# Nanobody design against a putative pre-16S rRNA nuclease

The target is a putative pre-16S rRNA nuclease from a Marinimicrobia bacterium.

Target sequence: MSRILGVDYGERRIGLALSDPFGIIAKPLTVIDRKKTPDYLSAILETAKEKDVNKIVVGVPFTLKGEHSKQTDIVKNFIDELFTLGKIQIIPIDERLSSVAAERSLQLQGVKTGHEKGRVDETAAAIILQEYLDSQS

Starting nanobody, numbered sequentially along the chain: EVKLVESGGGLVQPGGSLRLSCAASGSGSNMYWMGWYRQTPGKQRDLVADIDSYGGAAYGDSVKGRFTISRDNTKNTVYLQMNSLKPEDTAVYYCYGFHFSYGGYWGQGTQVTVSS

Modelled complex:
Amino acid sequence: MSRILGVDYGERRIGLALSDPFGIIAKPLTVIDRKKTPDYLSAILETAKEKDVNKIVVGVPFTLKGEHSKQTDIVKNFIDELFTLGKIQIIPIDERLSSVAAERSLQLQGVKTGHEKGRVDETAAAIILQEYLDSQS
Amino acid sequence: EVKLVESGGGLVQPGGSLRLSCAASGSGSNMYWMGWYRQTPGKQRDLVADIDSYGGAAYGDSVKGRFTISRDNTKNTVYLQMNSLKPEDTAVYYCYGFHFSYGGYWGQGTQVTVSS
Repeated sequence: MSRILGVDYGERRIGLALSDPFGIIAKPLTVIDRKKTPDYLSAILETAKEKDVNKIVVGVPFTLKGEHSKQTDIVKNFIDELFTLGKIQIIPIDERLSSVAAERSLQLQGVKTGHEKGRVDETAAAIILQEYLDSQS
Repeated sequence: EVKLVESGGGLVQPGGSLRLSCAASGSGSNMYWMGWYRQTPGKQRDLVADIDSYGGAAYGDSVKGRFTISRDNTKNTVYLQMNSLKPEDTAVYYCYGFHFSYGGYWGQGTQVTVSS
């Protein structure tokens, strides 16, 4: 039984979440600070190897019309790079079909520190991953 | 599952043109985005171009203005028109794409050689 990794990608921080081995529960795992970890692609793949991950789920922030935004293109490029480096399946998740954007907005109200924002990022990763897990039979 | 099949590679002289095609088949064949990476021996794959289902395209810096990516959704096929080819464009060109449900896929690659 392999685990599934959830990813909330950002230009400053990357939130990670991990499933249990049976694919039922997603939990926040950690946050990668890109300033402290410039080779974040390798760090993600190393985490995936350590945690026996066989699939990575990544949230994609499409516009309300489903078109690419600047942020959409940034996340798409991240997915493409991760896919070229790893031999691991990557599932893009359309964030319009998820509660993650609304939950992120509520959690960020009043938040000012990087540590507080990091917890929002890993929570967002867990939401994305949990919704993916719930969609599987 | 999805299968990606490239075609259109070959040998061409500098300054010439080629058109690559990549057809997606199987299991619905709907893709978030599709495109090409290219690879020379001993190096990592580099982005050439990709295009989303709404026609939004991105290009690698070395091919901007020379290559054009386009998409025919009725045939689930993307095309790469490569003009003003240079010896530096010599590589294996891999089609790739991301399906809504099944994730990412690579084609088997097609060789493009630009030489006198």

All structures and binding effects here come from computation rather than measurement.

## 1. Phe100Met

Replacing Phe100 in the binder's CDR3 with methionine is predicted to diminish binding sharply. The phenylalanine only grazes target Ile91 and Pro92, yet the mutant cannot be placed reliably on the target. Such light contacts do not explain the loss. The starting design remains the template.

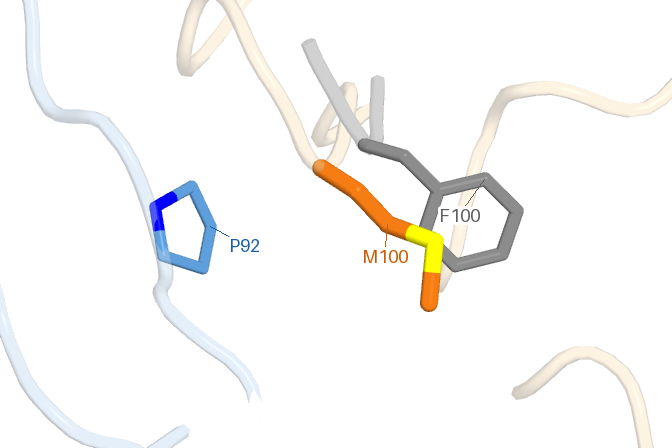
Phe100Met laid onto the template's pose near target Pro92, with the old side chain gray, the new one orange and target residues blue. In every panel, a dashed line is a polar contact in that particular model; the text counts only contacts that most of the models share.

## 2. Gly104Lys

Gly104Lys, also in CDR3, is computed to be highly unfavorable. The glycine backbone hydrogen-bonds to target Gln89 and to the backbone of Ile90, whereas the mutant has no dependable binding mode. This close approach probably leaves little room for a side chain.

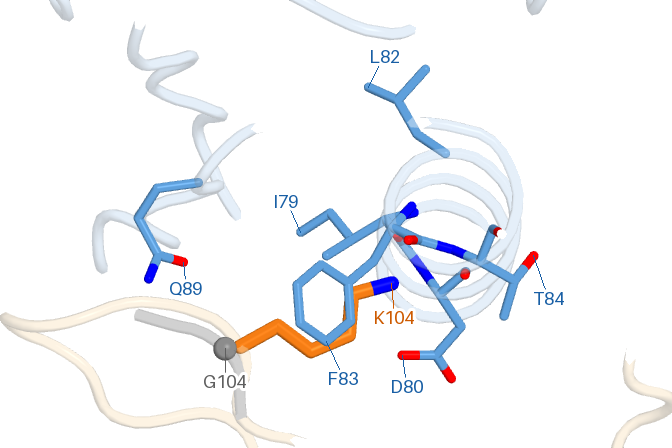
Gly104Lys overlaid on the template's pose, with target Ile79, Phe83 and Gln89.

## 3. Asp52Tyr

Tyrosine in place of CDR2 Asp52 is predicted to impair binding severely. The aspartate rests against target loop residue His68 and hydrogen-bonds to it. No convincing complex emerges with tyrosine, perhaps because a bulky neutral ring cannot reproduce that short polar contact.

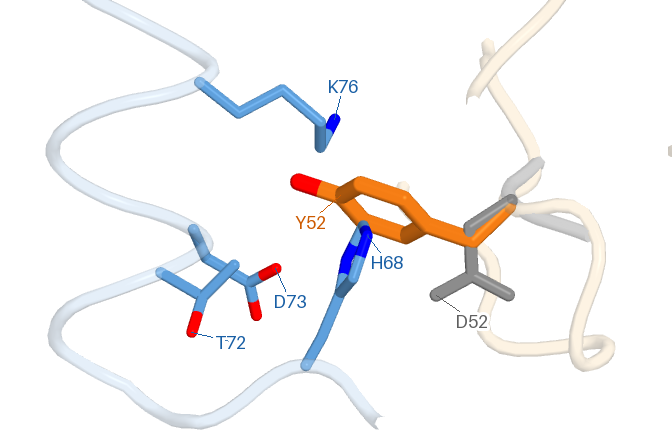
Asp52Tyr overlaid on the template's pose, with target His68, Asp73 and Lys76.

## 4. His99Ala

His99Ala, in CDR3, is predicted to boost binding greatly. Both histidine and alanine merely brush target Pro92, so the gains appear elsewhere. Binder Tyr32 now hydrogen-bonds to target His68, binder Phe100 reaches target Val60, and binder Ser101 makes a backbone-to-backbone hydrogen bond with Pro92.

The smaller residue plausibly lets CDR3 settle closer to the target's strands. This mutant becomes the template.

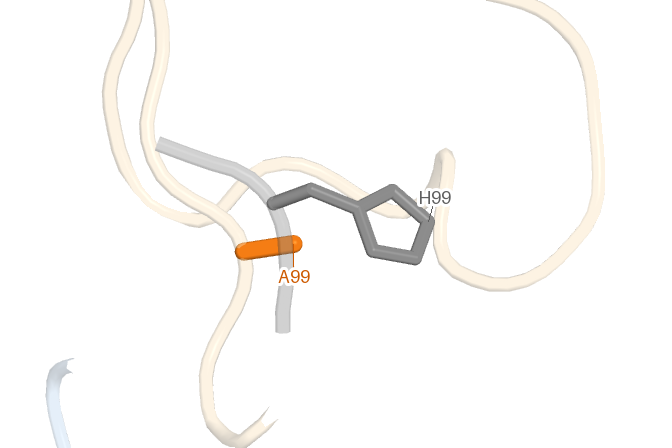
His99Ala, with no target residue close enough to be drawn.

## 5. Phe100Pro

Proline at binder position 100 is computed to be very unfavorable. In the new template, Phe100 covers target Val60, Phe62, Pro92, Ile93 and Asp94. The mutant's placement is uncertain: proline probably offers too little surface for this largely nonpolar patch, and may also distort the loop.

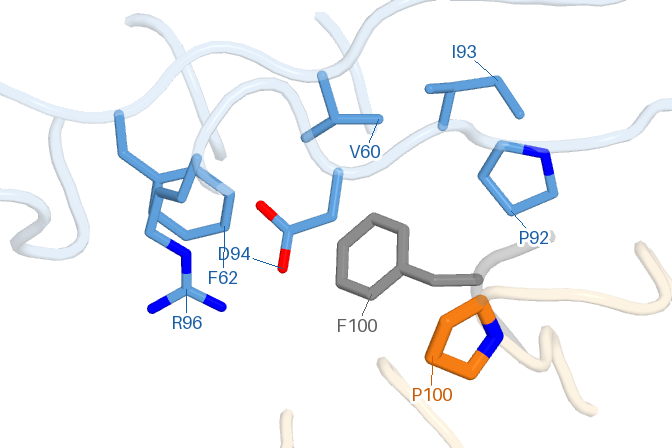
Phe100Pro superimposed on the template's pose, with target Val60, Phe62, Pro92 and Ile93.

## 6. Phe98Asp

The CDR3 replacement Phe98Asp is predicted to diminish binding drastically. Phe98 nestles among target Ile79, Phe83, Ile90 and Pro92, where a helix meets a strand. Aspartate yields no trustworthy complex, likely because it removes the ring and brings a charge into hydrophobic surroundings.

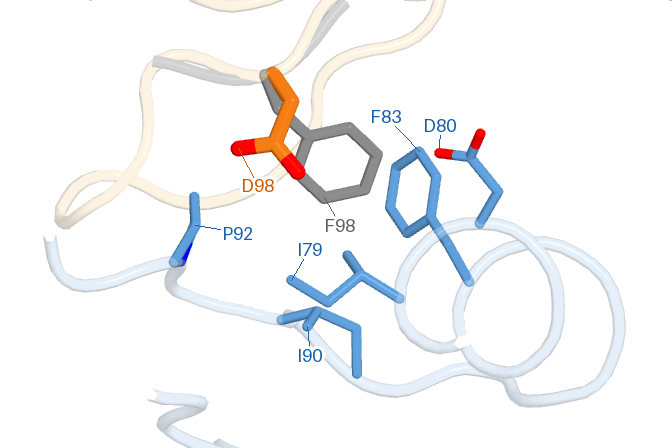
Phe98Asp superimposed on the template's pose, with target Ile79, Phe83, Ile90 and Pro92.

## 7. Tyr96Arg

Changing Tyr96, at the base of CDR3, to arginine is predicted to impair binding heavily. The tyrosine lies against Asp80 on the target helix and hydrogen-bonds to it. Arginine could in principle pair with that carboxylate, but the mutant finds no reliable position, suggesting that geometry matters more here than opposite charge.

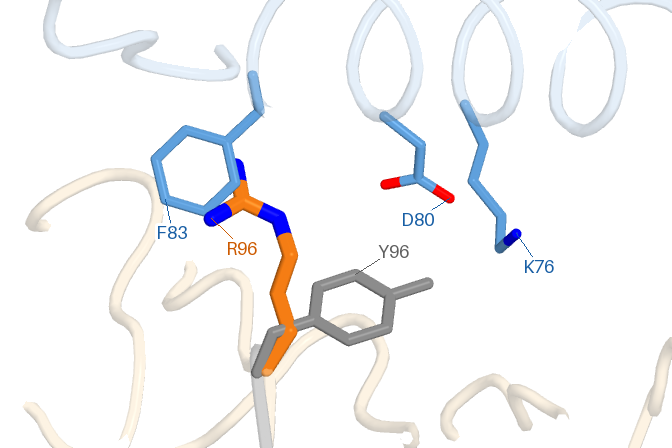
Tyr96Arg laid onto the template's pose, with target Lys76, Asp80 and Phe83.

## 8. Tyr96Trp

Tryptophan at the same binder position is computed to be strongly unfavorable. It still leans on target Asp80, but the hydrogen bond disappears. Together with the arginine result, this suggests that the site needs the precisely placed hydroxyl of tyrosine.

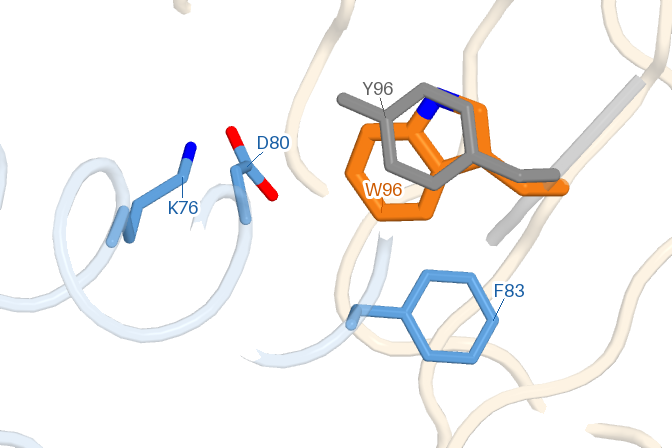
Tyr96Trp beside target Lys76, Asp80 and Phe83.

## 9. Asp50Glu

Lengthening CDR2 Asp50 to glutamate is predicted to improve binding. The aspartate forms a salt bridge with target Lys76 while sitting near the like-charged Asp80. Glutamate loses the bridge and stays near Asp80, so these contacts do not account for the gain.

The mutant becomes the template, now carrying His99Ala and Asp50Glu. In it, target Lys76 is paired with binder Asp52.

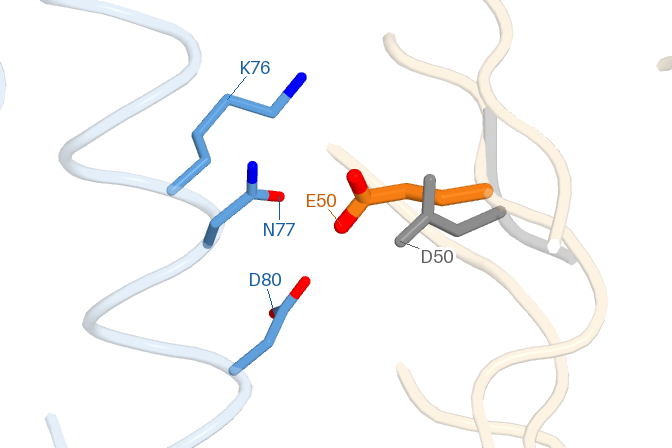
Asp50Glu beside target Lys76, Asn77 and Asp80.

## 10. Trp33Tyr

Trp33Tyr, in CDR1, is predicted to diminish binding substantially. Tryptophan spans target Lys76, Ile79 and Pro92 and hydrogen-bonds to Asp80, while tyrosine keeps only the Lys76 contact. Binder Tyr96 also loses its hold on Asp80.

Binder Tyr32 gains contact with target Val60, and the Lys76 salt bridge moves from binder Asp52 to Glu50. Neither change appears to make up for the indole's breadth and its NH donor.

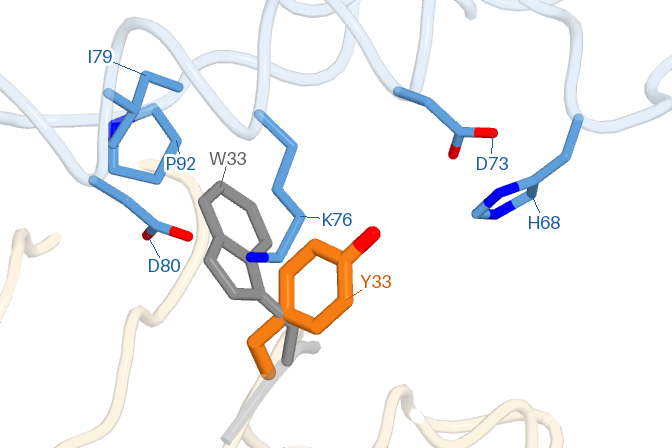
Trp33Tyr with target Lys76, Ile79, Asp80 and Pro92.

## 11. Phe100Val

Valine in place of binder Phe100 is predicted to impair binding severely. The ring's contacts around target Val60, Phe62 and Pro92 give way to a poorly defined complex. Valine is hydrophobic, but probably too short to cover this patch.

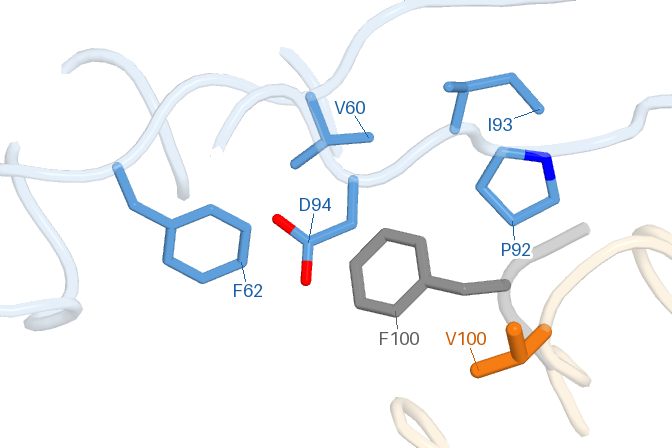
Phe100Val overlaid on the template's pose, with target Val60, Phe62, Pro92 and Ile93.

## 12. Gly104Arg

Arginine at binder position 104 is computed to be very unfavorable. As with lysine, no credible arrangement replaces the one in which glycine bonds to target Gln89 and Ile90. Crowding is again a likely cause, although positive charge could contribute.

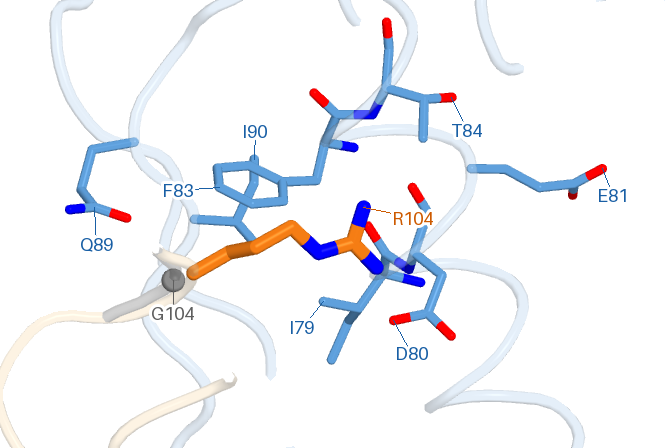
Gly104Arg laid onto the template's pose, with target Phe83, Gln89 and Ile90.

## 13. Phe100Asn

The binder replacement Phe100Asn is predicted to diminish binding greatly. Asparagine only skims target Pro92, Asp94 and Leu97, leaving Val60, Phe62 and Ile93 behind. Binder Tyr32 picks up Pro92, and target Lys76 switches from binder Asp52 to Glu50. A small polar amide seems a poor substitute for the broad nonpolar ring.

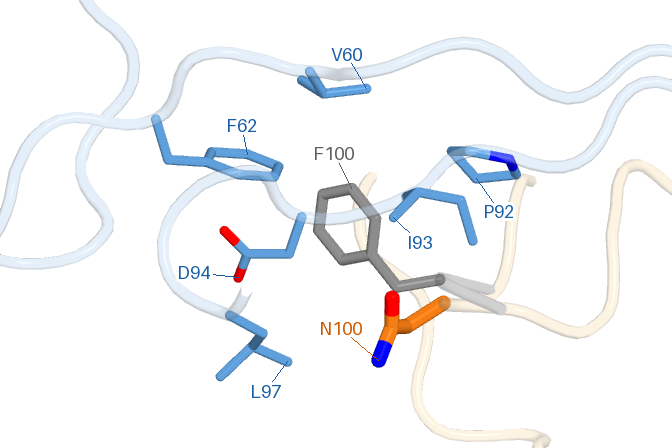
Phe100Asn with target Val60, Phe62, Pro92, Asp94 and Leu97.

## 14. Tyr102Arg

Tyr102Arg, in CDR3, is predicted to leave binding essentially unchanged. Either side chain makes only glancing contact with target Gln89 and Ile91, which may explain the tolerance. Binder Glu50 gains a salt bridge with target Lys76, while binder Asp52 loses its hydrogen bond to His68. The template keeps Tyr102.

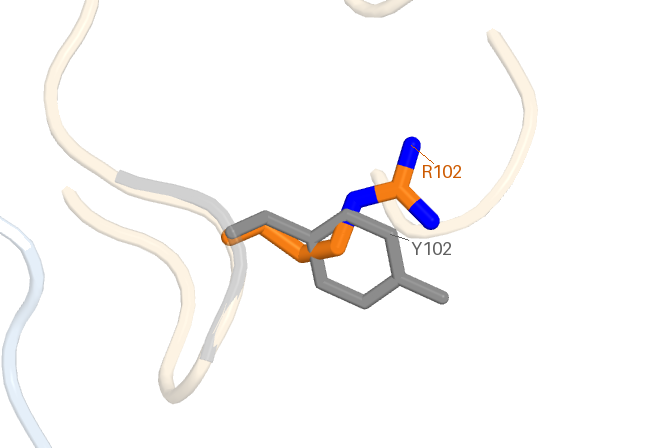
Tyr102Arg, with no target residue near enough to be shown.

## 15. Gly104Asn

Replacing binder Gly104 with asparagine is computed to be highly unfavorable. Glycine's backbone bonds to target Gln89 and Ile90 again give way to an uncertain placement. Asparagine is neutral and smaller than lysine or arginine, so the shared problem is probably having a side chain at all, or losing glycine's backbone freedom.

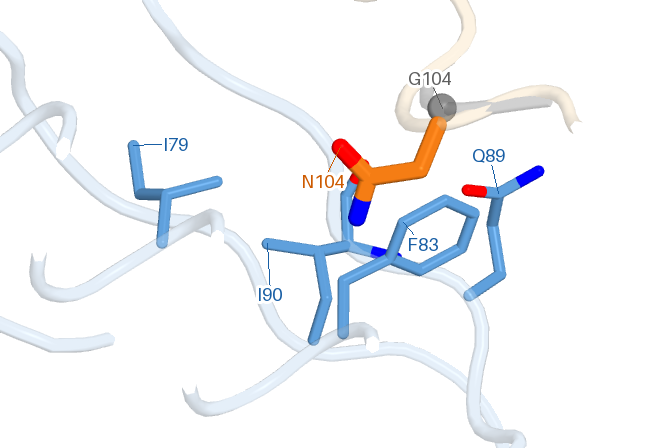
Gly104Asn superimposed on the template's pose, with target Ile79, Phe83, Gln89 and Ile90.

## 16. Phe98Tyr

Adding a hydroxyl to binder Phe98 is predicted to impair binding markedly. Tyrosine retains target Ile79 and Phe83 and newly touches and hydrogen-bonds to Asp80, but gives up Ile90 and Pro92. Target Lys76 also trades binder Asp52 for Glu50.

The new hydrogen bond apparently cannot repay the lost contact with the strand. Like the aspartate mutant, this points to a site suited to a wholly nonpolar ring.

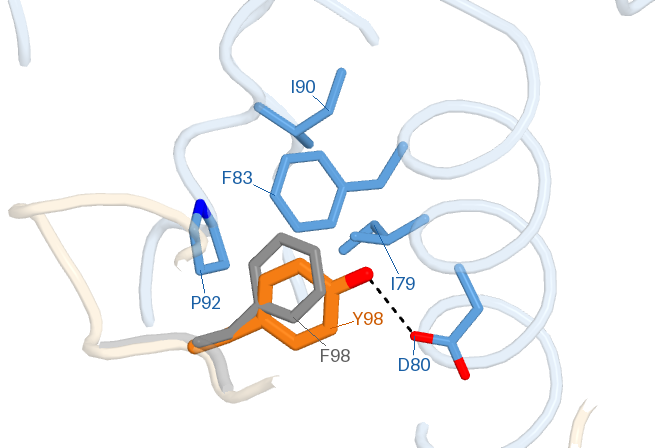
Phe98Tyr among target Ile79, Asp80, Phe83, Ile90 and Pro92.

## 17. Tyr32Leu

Leucine in place of CDR1 Tyr32 is predicted to diminish binding sharply. Tyrosine sits against target Phe62 and His68 and hydrogen-bonds to the histidine, whereas leucine contacts Pro92 instead. Binder Glu50 gains a salt bridge with target Lys76, and binder Tyr54 meets target Gly66. These gains seem insufficient to offset the missing ring and hydroxyl.

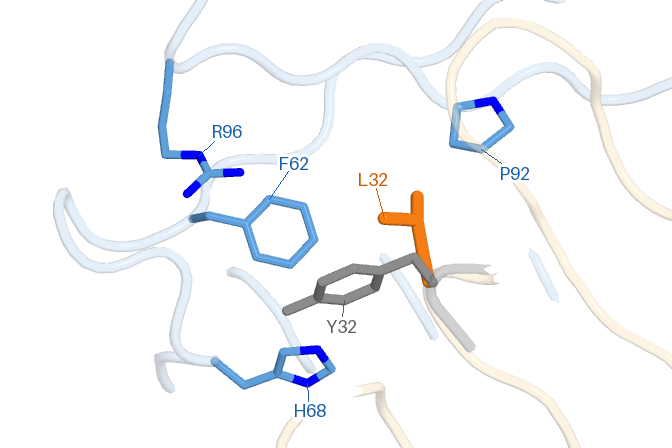
Tyr32Leu with target Phe62, His68 and Pro92.

## 18. Phe100Met

On the current template, binder Phe100Met is computed to be unfavorable, though less so than on the starting design. Methionine preserves the contacts with target Val60, Phe62, Pro92, Ile93 and Asp94. Its length and nonpolar character may explain why it fares better than proline, valine or asparagine, while a flat, rigid ring presumably fits more snugly. Phe100 stays.

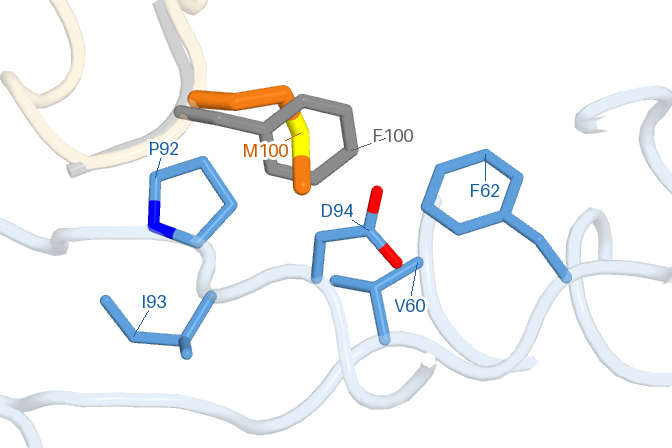
Phe100Met with target Val60, Phe62, Pro92, Ile93 and Asp94.

## What this target wants from a binder

The best design carries Asp50Glu and His99Ala. Its interface is modelled with confidence, and it is predicted to bind far better than the starting nanobody.

Final sequence: EVKLVESGGGLVQPGGSLRLSCAASGSGSNMYWMGWYRQTPGKQRDLVAEIDSYGGAAYGDSVKGRFTISRDNTKNTVYLQMNSLKPEDTAVYYCYGFAFSYGGYWGQGTQVTVSS

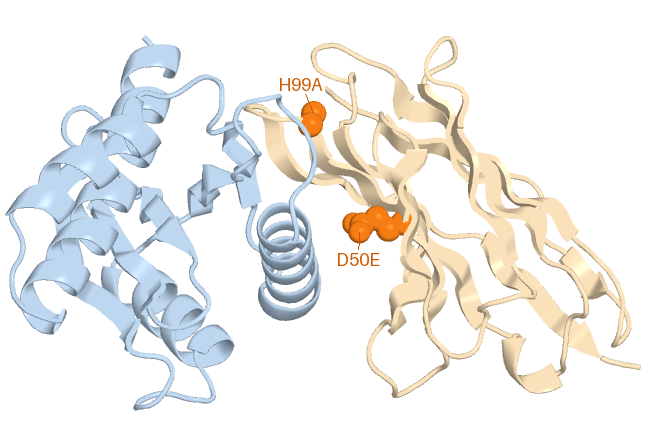
The final complex, with the target pale blue, the binder pale orange and the side chains that differ from the start as orange spheres.

The predictions favor phenylalanine at binder positions 98 and 100, the former against target Ile79, Phe83, Ile90 and Pro92, and the latter over the patch around Val60 and Phe62. Target Asp80 is best served by rings with well-placed hydrogen-bond donors, binder Trp33 and Tyr96. Target His68 suits binder Tyr32 and Asp52, with the aspartate also pairing with target Lys76.

Within the binder's CDR3, the models prefer a small alanine at 99 and glycine at 104, whose backbone bonds to target Gln89 and Ile90. Position 102 tolerates arginine, and glutamate is preferred to aspartate at CDR2 position 50 for reasons the contacts leave open. Framework Tyr37 and Trp106 rest on the target helix but are untested.

The predictions argue against side chains at binder position 104, a bulky ring at 52, polar groups at 98 and smaller or nonaromatic residues at 100. Even swapping one aromatic residue for another is computed to be costly at 33, 96 and 98.